# Exploring a nanobody's fit to toxin YoeB

Our target is the bacterial toxin YoeB: MARLNITFSPQAFEDYKYFQQNNKKMVKKINELLKSIDRNGALEGIGKPEKLKSNLTGYYSRRINHEHRLVYTVDDNHIKIASCKYHY

We start from this nanobody, numbered sequentially along its chain: QVQLVETGGGLVQPGGSLRLSCTASGFTFGDYIMNWVRQAPGKGLEWLSGISTSGRATSYADSVKGRFTISRDNAKNTLYLQMNSLQPDDTAVYFCARPPNFEEVYTGRAKTYWGQGTQVTVSS

Backbone model:
């Protein structure tokens, strides 16, 4: 399986940096989810992956914790992270 | 104006095959991931398959994996669904869908566009 590149939206990257300074537990969880997406694809693995519907069709979510979700898609060799903040 | 037009539906016997096409216009087709979705009589929408912008990566629902093949031809602005080993449970209206691209999602402008659908009926 090819190793995937990771692309953050501007806001997702700022939120990731915020977590690095203020909640390293969130960063650790996000990194575990990314590793799972890379190894298992968009819909299998940890974090209760699910397909999003309606205007977010083609996107997926995984649980970071009770409050936060990772919203992403996989396109060719890229994991594209739209959001890692509260619920969508 | 974004347009998606599905063709290729029809009546087929169990075990048969059909190839659906979706012709896209009004946007840069190669910049978007594309999906096939269906709606059986009296049921909700069921996602079937997705394909990356280049066409190199594909995904399928378990219900169609191994029987359906998604593909695209970006030079012709066309999305395809090859459907083999069709069963009565596959009877539905089939839609192509254009999910939002990445920038549209993270800038809060996400919108999914749908075609009008094409009827597929699998019956003896």
């Amino acid at each position: 399986m090819a190793r995937l590149n990771i692309t953050f939206s501007p806001q997702a990257f700022e939120d990731y940096k915020y977590f690095q300074q203020n909640n390293k537990k969130m960063v650790k969880k996000i990194n575990e989810l990314l590793k799972s997406i890379d190894r298992n694809g968009a819909l299998e693995g940890i974090g209760k992956p699910e397909k999003l519907k309606s205007n977010l069709t083609g996107y997926y979510s995984r649980r970071i914790n009770h409050e936060h979700r990772l919203v992403y898609t996989v396109d060719d060799n890229h994991i594209k992270i739209a959001s890692c903040k509260y619920h969508y | 104006q974004v347009q998606l037009v599905e063709t290729g539906g029809g009546l087929v016997q169990p075990g048969g095959s059909l190839r659906l096409s979706c012709t896209a216009s009004g946007f840069t087709f190669g910049d978007y991931i594309m999906n096939w979705v269906r709606q059986a009589p009296g049921k909700g929408l069921e996602w079937l398959s997705g394909i990356s912008t280049s066409g190199r990566a594909t995904s399928y629902a378990d219900s169609v994996k191994g029987r359906f093949t998604i593909s695209r031809d970006n030079a012709k602005n066309t999305l395809y669904l090859q459907m083999n080993s069709l069963q009565p449970d596959d009877t539905a209206v089939y839609f192509c869908a254009r999910p939002p691209n990445f920038e549209e999602v993270y800038t809060g402008r996400a919108k999914t566009y749908w075609g009008q659908g094409t009827q597929v009926t699998v019956s003896s």

Nothing here is measured: every structure and every effect on binding is a computed prediction.

## Candidate 1: F102W

We begin in the binder's CDR3 loop with F102W. The phenylalanine rests against target residues T7, F8, S9, K80, I81 and A82, and its backbone hydrogen-bonds to target Y59.

If F102W is engineered into this binder, the target is predicted to find it a looser partner. No reliable bound arrangement emerges, so we can only infer that the larger ring is hard to accommodate. The starting design remains our baseline, the best design so far.

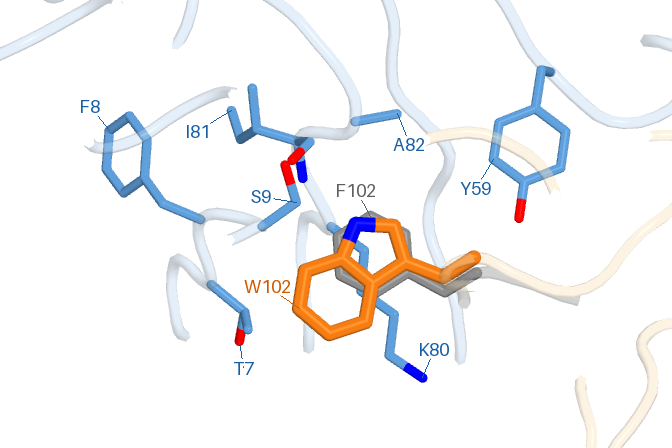
F102W beside target T7, F8, S9, Y59, K80, I81 and A82, with the old side chain gray, the new one orange and the target's residues blue. Only one of the repeated predictions is pictured each time, with dashes for its possible hydrogen bonds; the description keeps to bonds found in a majority of the models.

## Candidate 2: A57D

Over in CDR2, A57D replaces an alanine that only grazes target D76. When we examine predicted binding, the result is parity with the baseline.

The new aspartate brings its negative charge close to that of target D76, and some packing shifts elsewhere. Perhaps the side chain has enough freedom to soften the repulsion. We keep the alanine.

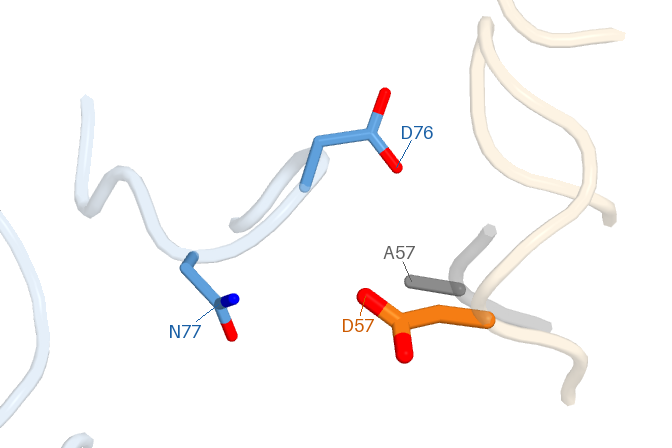
A57D with target D76 and N77.

## Candidate 3: Y106K

Back in CDR3, Y106K puts lysine in place of a tyrosine that lies against target S9 and P10. Here the change lowers predicted binding.

The binder's placement becomes uncertain, leaving no contacts to inspect. A long, charged chain may be an awkward neighbor for the target's nonpolar proline ring. The baseline stands.

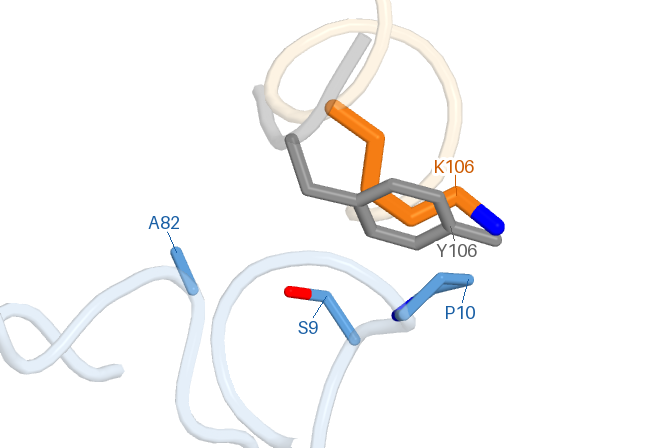
Y106K with target S9, P10 and A82.

## Candidate 4: Y106M

Y106M exchanges the same tyrosine, beside target S9 and P10, for an uncharged, hydrophobic side chain. Relative to the baseline, this is expected to make a poorer binder.

Again we get no dependable complex. So lysine's charge is unlikely to be the whole story, and long, flexible chains may simply fit badly here. Tyrosine stays.

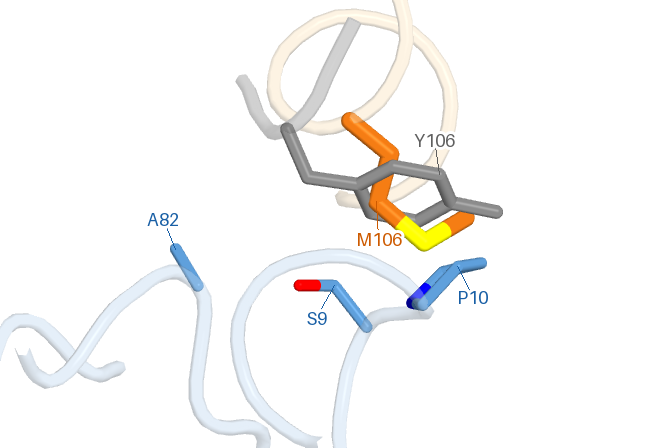
Y106M near target S9, P10 and A82.

## Candidate 5: P99E

P99E replaces a CDR3 proline that sits against target loop residues T57 and G58. Its computed effect on binding is unfavorable.

The prediction does not settle on a binding geometry. Proline restricts the backbone and offers a compact nonpolar surface, and glutamate plausibly sacrifices both advantages. We retain proline.

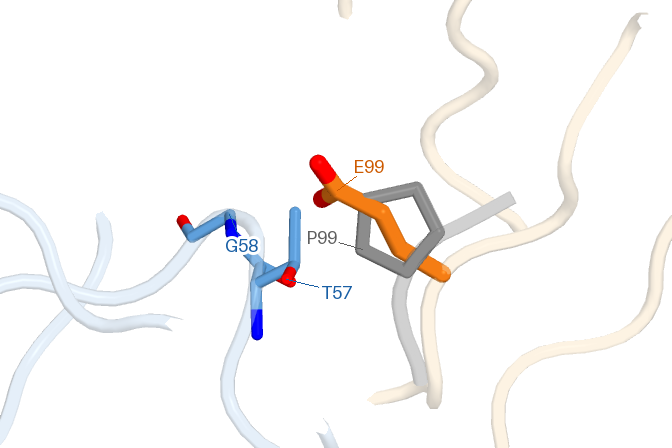
P99E with target T57 and G58.

## Candidate 6: T53Y

Now consider T53Y in CDR2. The threonine hydrogen-bonds to target D75 and D76, and also holds D75 through packing and a backbone hydrogen bond. With this change built in, the target is expected to find the binder a looser partner.

We cannot place this variant with confidence. Tyrosine keeps a hydroxyl, but carries it at the end of a bulky ring, probably too far out for the same bonds. The change is dropped.

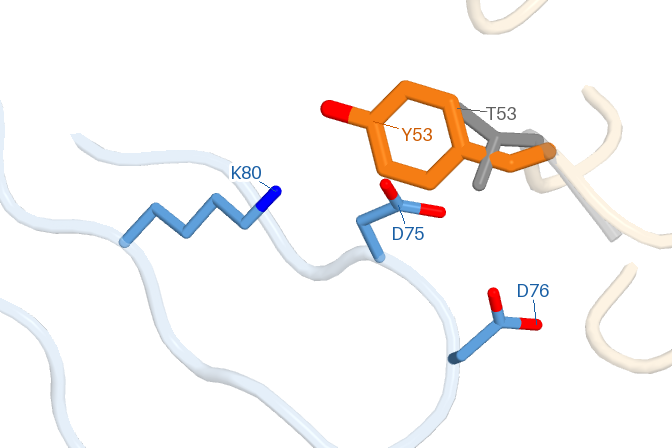
T53Y laid onto the earlier design's pose, with target D75, D76 and K80.

## Candidate 7: S54Q

Next door, S54Q alters a binder serine that hydrogen-bonds to target D76 through both side chain and backbone. Modelled binding comes out level with the baseline.

Glutamine keeps the backbone bond and trades the side-chain bond for packing. Binder R56 also gains packing and a backbone bond to target D76, while binder T112 loses its packing against target T57. These shifts may cancel out, and we stay with serine.

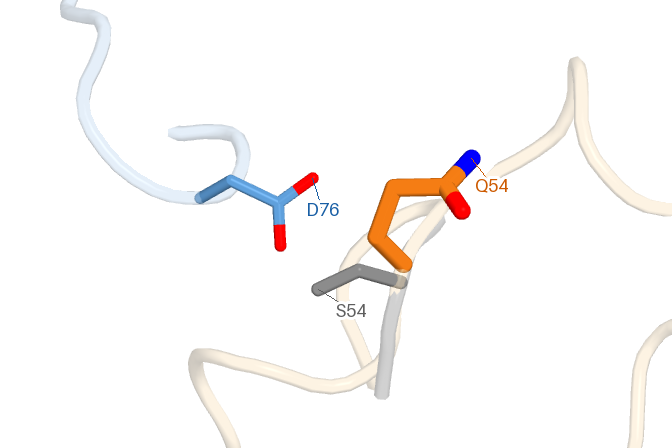
S54Q beside target D76.

## Candidate 8: Y106G

Y106G removes the CDR3 side chain that meets target S9 and P10 altogether. Here the change keeps predicted binding steady.

Glycine makes no lasting target contact, but the interface adjusts. Binder I33 moves from target D75 to G58 and Y59, and binder N35 meets target T57, while binder S52 and P99 lose some packing. The ring appears dispensable, and an ill-fitting replacement may cost more than an empty space. With no gain, we keep tyrosine.

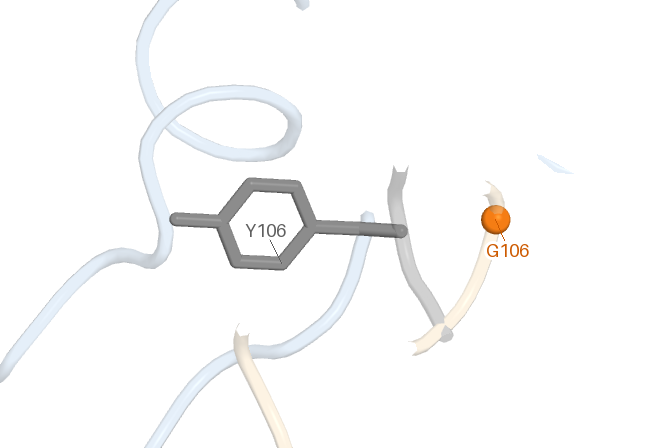
Y106G with the old binder laid onto the new pose and no target residue close enough to draw.

## Candidate 9: S52G

S52G trims a CDR2 serine that touches target D76 and hydrogen-bonds to it. Compared with the baseline, the result is predicted to be a poorer binder.

No trustworthy arrangement of the pair appears. Glycine lacks the hydroxyl that suits a carboxylate, and it may loosen the loop as well. Serine remains.

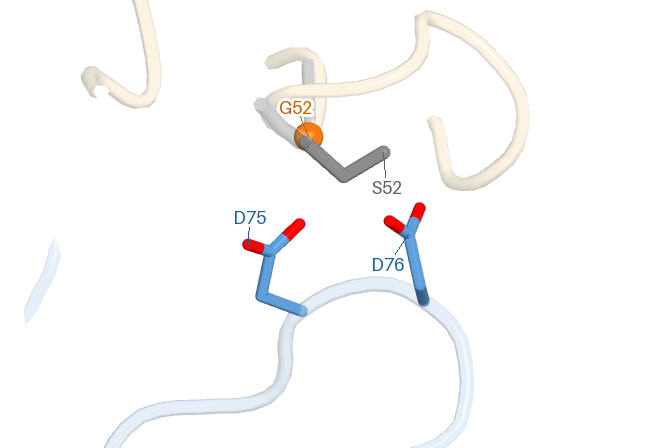
S52G with target D75 and D76.

## Candidate 10: F102S

F102S puts a small polar residue in place of the CDR3 ring that spans target T7 to S9 and K80 to A82. The predicted effect on binding is unfavorable.

The complex is too uncertain to read, but serine presumably leaves that surface uncovered. Together with tryptophan, this suggests a site that is particular about size and shape. We keep phenylalanine.

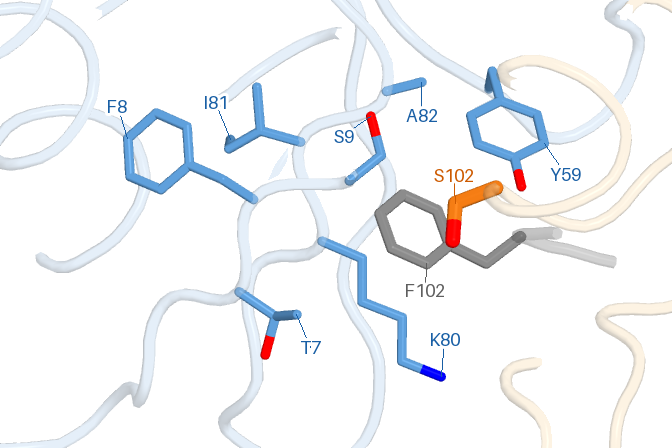
F102S among target T7, F8, S9, Y59, K80, I81 and A82.

## Candidate 11: V105F

V105F enlarges a CDR3 valine nestled against target L56 and Y59. If we make this change, the target is predicted to find the binder a looser partner.

The variant has no well-defined position on the target. Both side chains are hydrophobic, so the likely difficulty is fitting a ring into a space suited to valine. The baseline is unchanged.

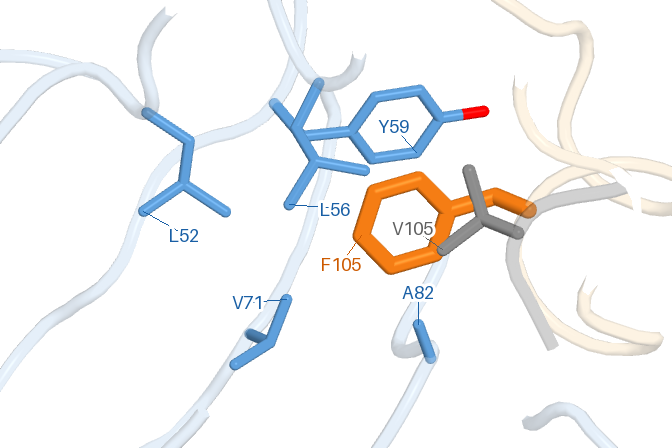
V105F with target L52, L56, Y59, V71 and A82.

## Candidate 12: A57R

A57R gives CDR2 a long, positive side chain where alanine just brushes target D76. We examine predicted binding, and the result is a large gain over the baseline.

Arginine reaches target V74, packs against it, and hydrogen-bonds to the backbone of target D76, although binder T112 loses its packing against target T57. Reach and hydrogen bonding probably explain the gain. Positive charge may also suit this acidic neighborhood, though we see no salt bridge. A57R is carried forward as the new baseline.

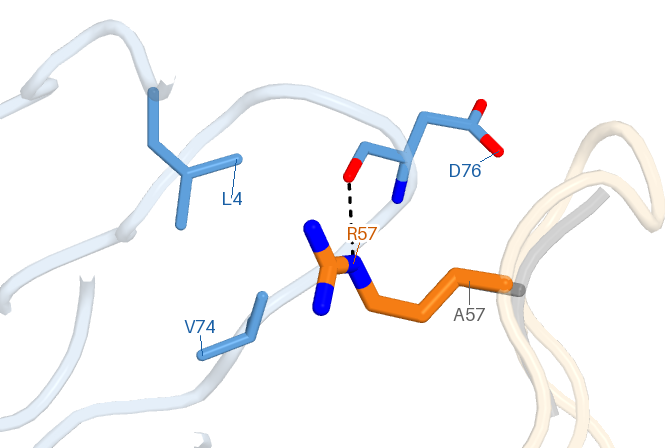
A57R with target L4, V74 and D76.

## Candidate 13: N101A

On that background, N101A shortens a CDR3 asparagine that has only glancing contact with target Y59. Here the change raises predicted binding.

Alanine itself hardly engages that tyrosine either. However, neighboring binder P100 gains a backbone hydrogen bond to it, and binder T112 recovers its packing against target T57. The benefit seems indirect, perhaps from letting the loop seat itself better. Our baseline becomes A57R+N101A.

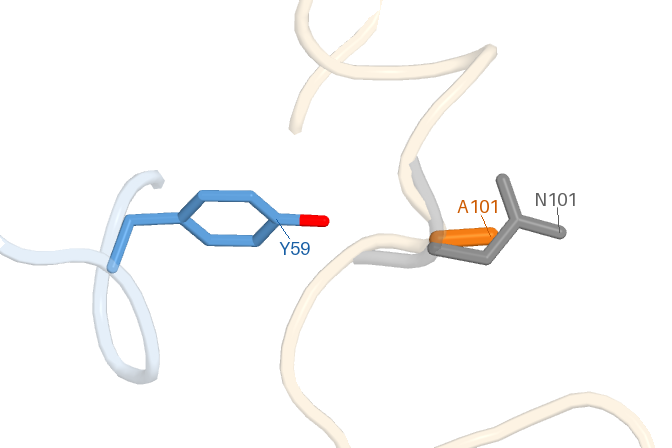
N101A beside target Y59.

## Candidate 14: R56G

R56G strips away a CDR2 arginine that merely skims target D76. Relative to the baseline, this is predicted to make an equivalent binder.

Glycine is just as peripheral, and the other contacts hold. Apparently a positive charge near the target's aspartates adds little unless the side chain engages them. We leave the arginine in place.

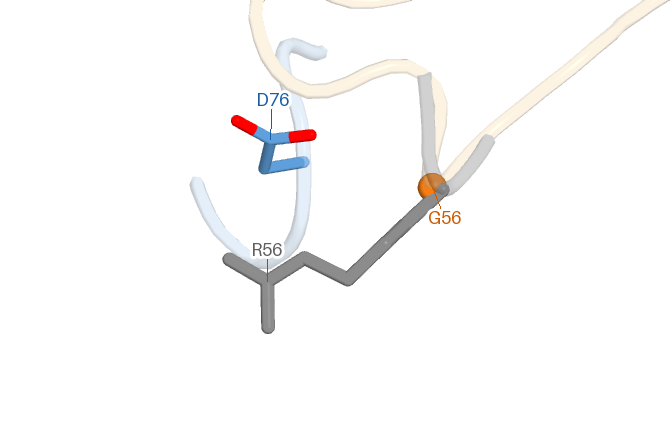
R56G beside target D76.

## Candidate 15: T53E

T53E replaces the CDR2 threonine that hydrogen-bonds to target D75 and D76. Its modelled effect on binding is unfavorable.

Glutamate still touches target D75 and bonds to the backbone of D76, but it brings negative charge close to both. Binder R56 picks up hydrogen bonds nearby, while binder R57 loses contact with target V74. Repulsion and the loss of threonine's bonds probably outweigh the additions. Threonine stays.

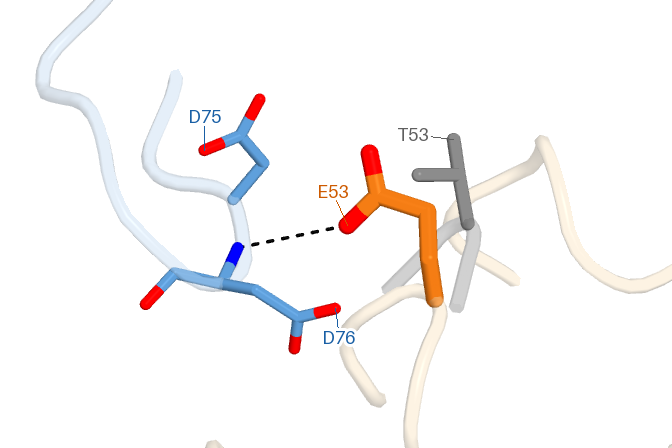
T53E with target D75 and D76.

## Candidate 16: F102V

F102V puts a branched hydrophobic residue in CDR3, where the baseline's ring contacts target F8, S9, K80, I81 and A82. With this change, the target is expected to find the binder a far looser partner.

Valine keeps the backbone bond to target Y59 and packs against Y59, K80 and A82, but no longer reaches F8, S9 or I81. New contacts from binder V105 and Y106 do not make up for it. Hydrophobicity alone seems insufficient without the ring's reach, so we keep phenylalanine.

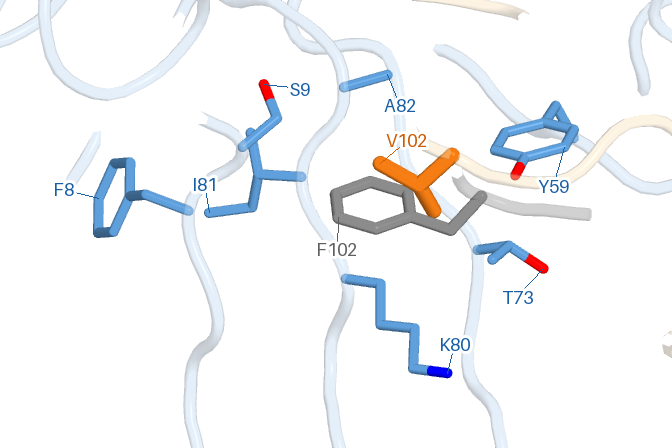
F102V among target F8, S9, Y59, T73, K80, I81 and A82.

## Candidate 17: I33H

In CDR1, I33H replaces an isoleucine that leans on target D75. When we look at computed binding, the result is a large loss relative to the baseline.

Histidine makes only faint contact with target V74 and D75. Its flat, polar ring probably cannot reproduce isoleucine's fit, though the contacts alone do not explain so large a drop. The change is set aside.

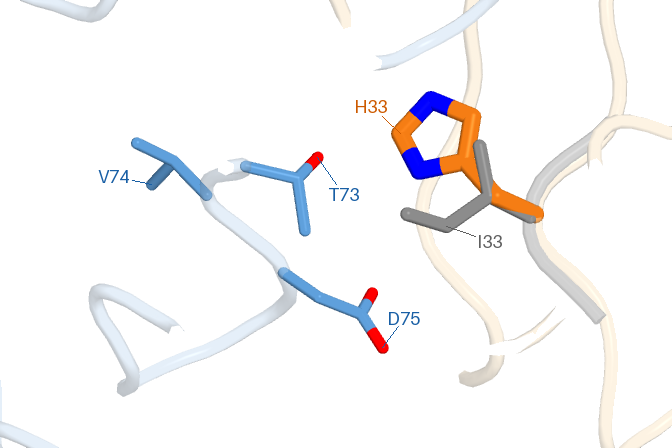
I33H with target T73, V74 and D75.

## Candidate 18: R57Y

R57Y puts an aromatic ring in place of the CDR2 arginine, which now lies along target V74 and D76. Here the change lowers predicted binding.

Tyrosine maintains contact with target D76 but loses V74. It likely lacks arginine's flexible reach, and it also gives up the positive charge. Arginine stays.

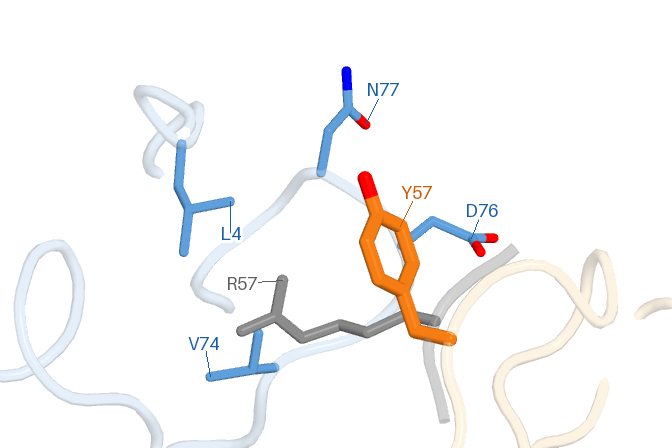
R57Y with target L4, V74, D76 and N77.

## What YoeB wants from a binder

The best design in this series is A57R+N101A, which is predicted to bind far better than the starting nanobody.

Here is its sequence: QVQLVETGGGLVQPGGSLRLSCTASGFTFGDYIMNWVRQAPGKGLEWLSGISTSGRRTSYADSVKGRFTISRDNAKNTLYLQMNSLQPDDTAVYFCARPPAFEEVYTGRAKTYWGQGTQVTVSS

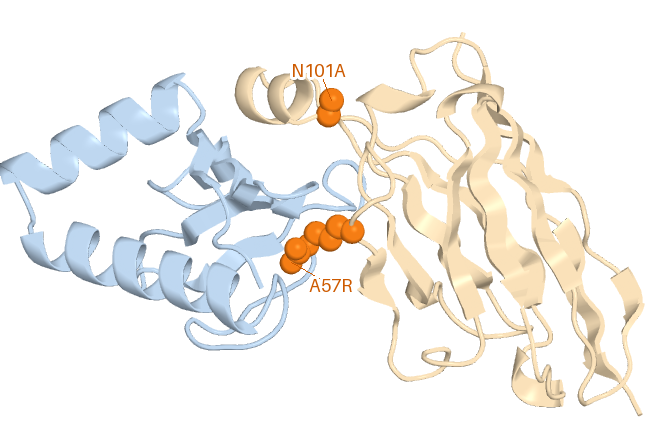
The whole final complex, with the target pale blue, the binder pale orange and the side chains of A57R+N101A as orange spheres.

So what do the predictions favor? Around target D75 and D76, they favor small hydrogen-bond donors at binder positions 52 and 53, supported by isoleucine at 33. At binder position 57 they prefer arginine, which extends the interface to target V74. Binder positions 54 and 56 tolerate the changes we have seen.

In CDR3, they favor closely fitted nonpolar side chains. Phenylalanine at 102 spans the target strands carrying F8 and I81, valine at 105 meets target L56 and Y59, and proline at 99 rests against target T57 and G58. Alanine is preferred to asparagine at 101, apparently for its effect on the loop. Binder P100 and T112 hold the target loop around N55, and framework W47 touches target K51, although no candidate tests these positions.

The predictions argue against bulk or negative charge at binder position 53, glycine at 52, histidine at 33, glutamate at 99, a larger or smaller residue at 102, and phenylalanine at 105. At 106 they accept tyrosine or glycine, but disfavor lysine and methionine. In these models, a side chain needs both the chemistry to suit its patch of YoeB and the shape to reach it without crowding.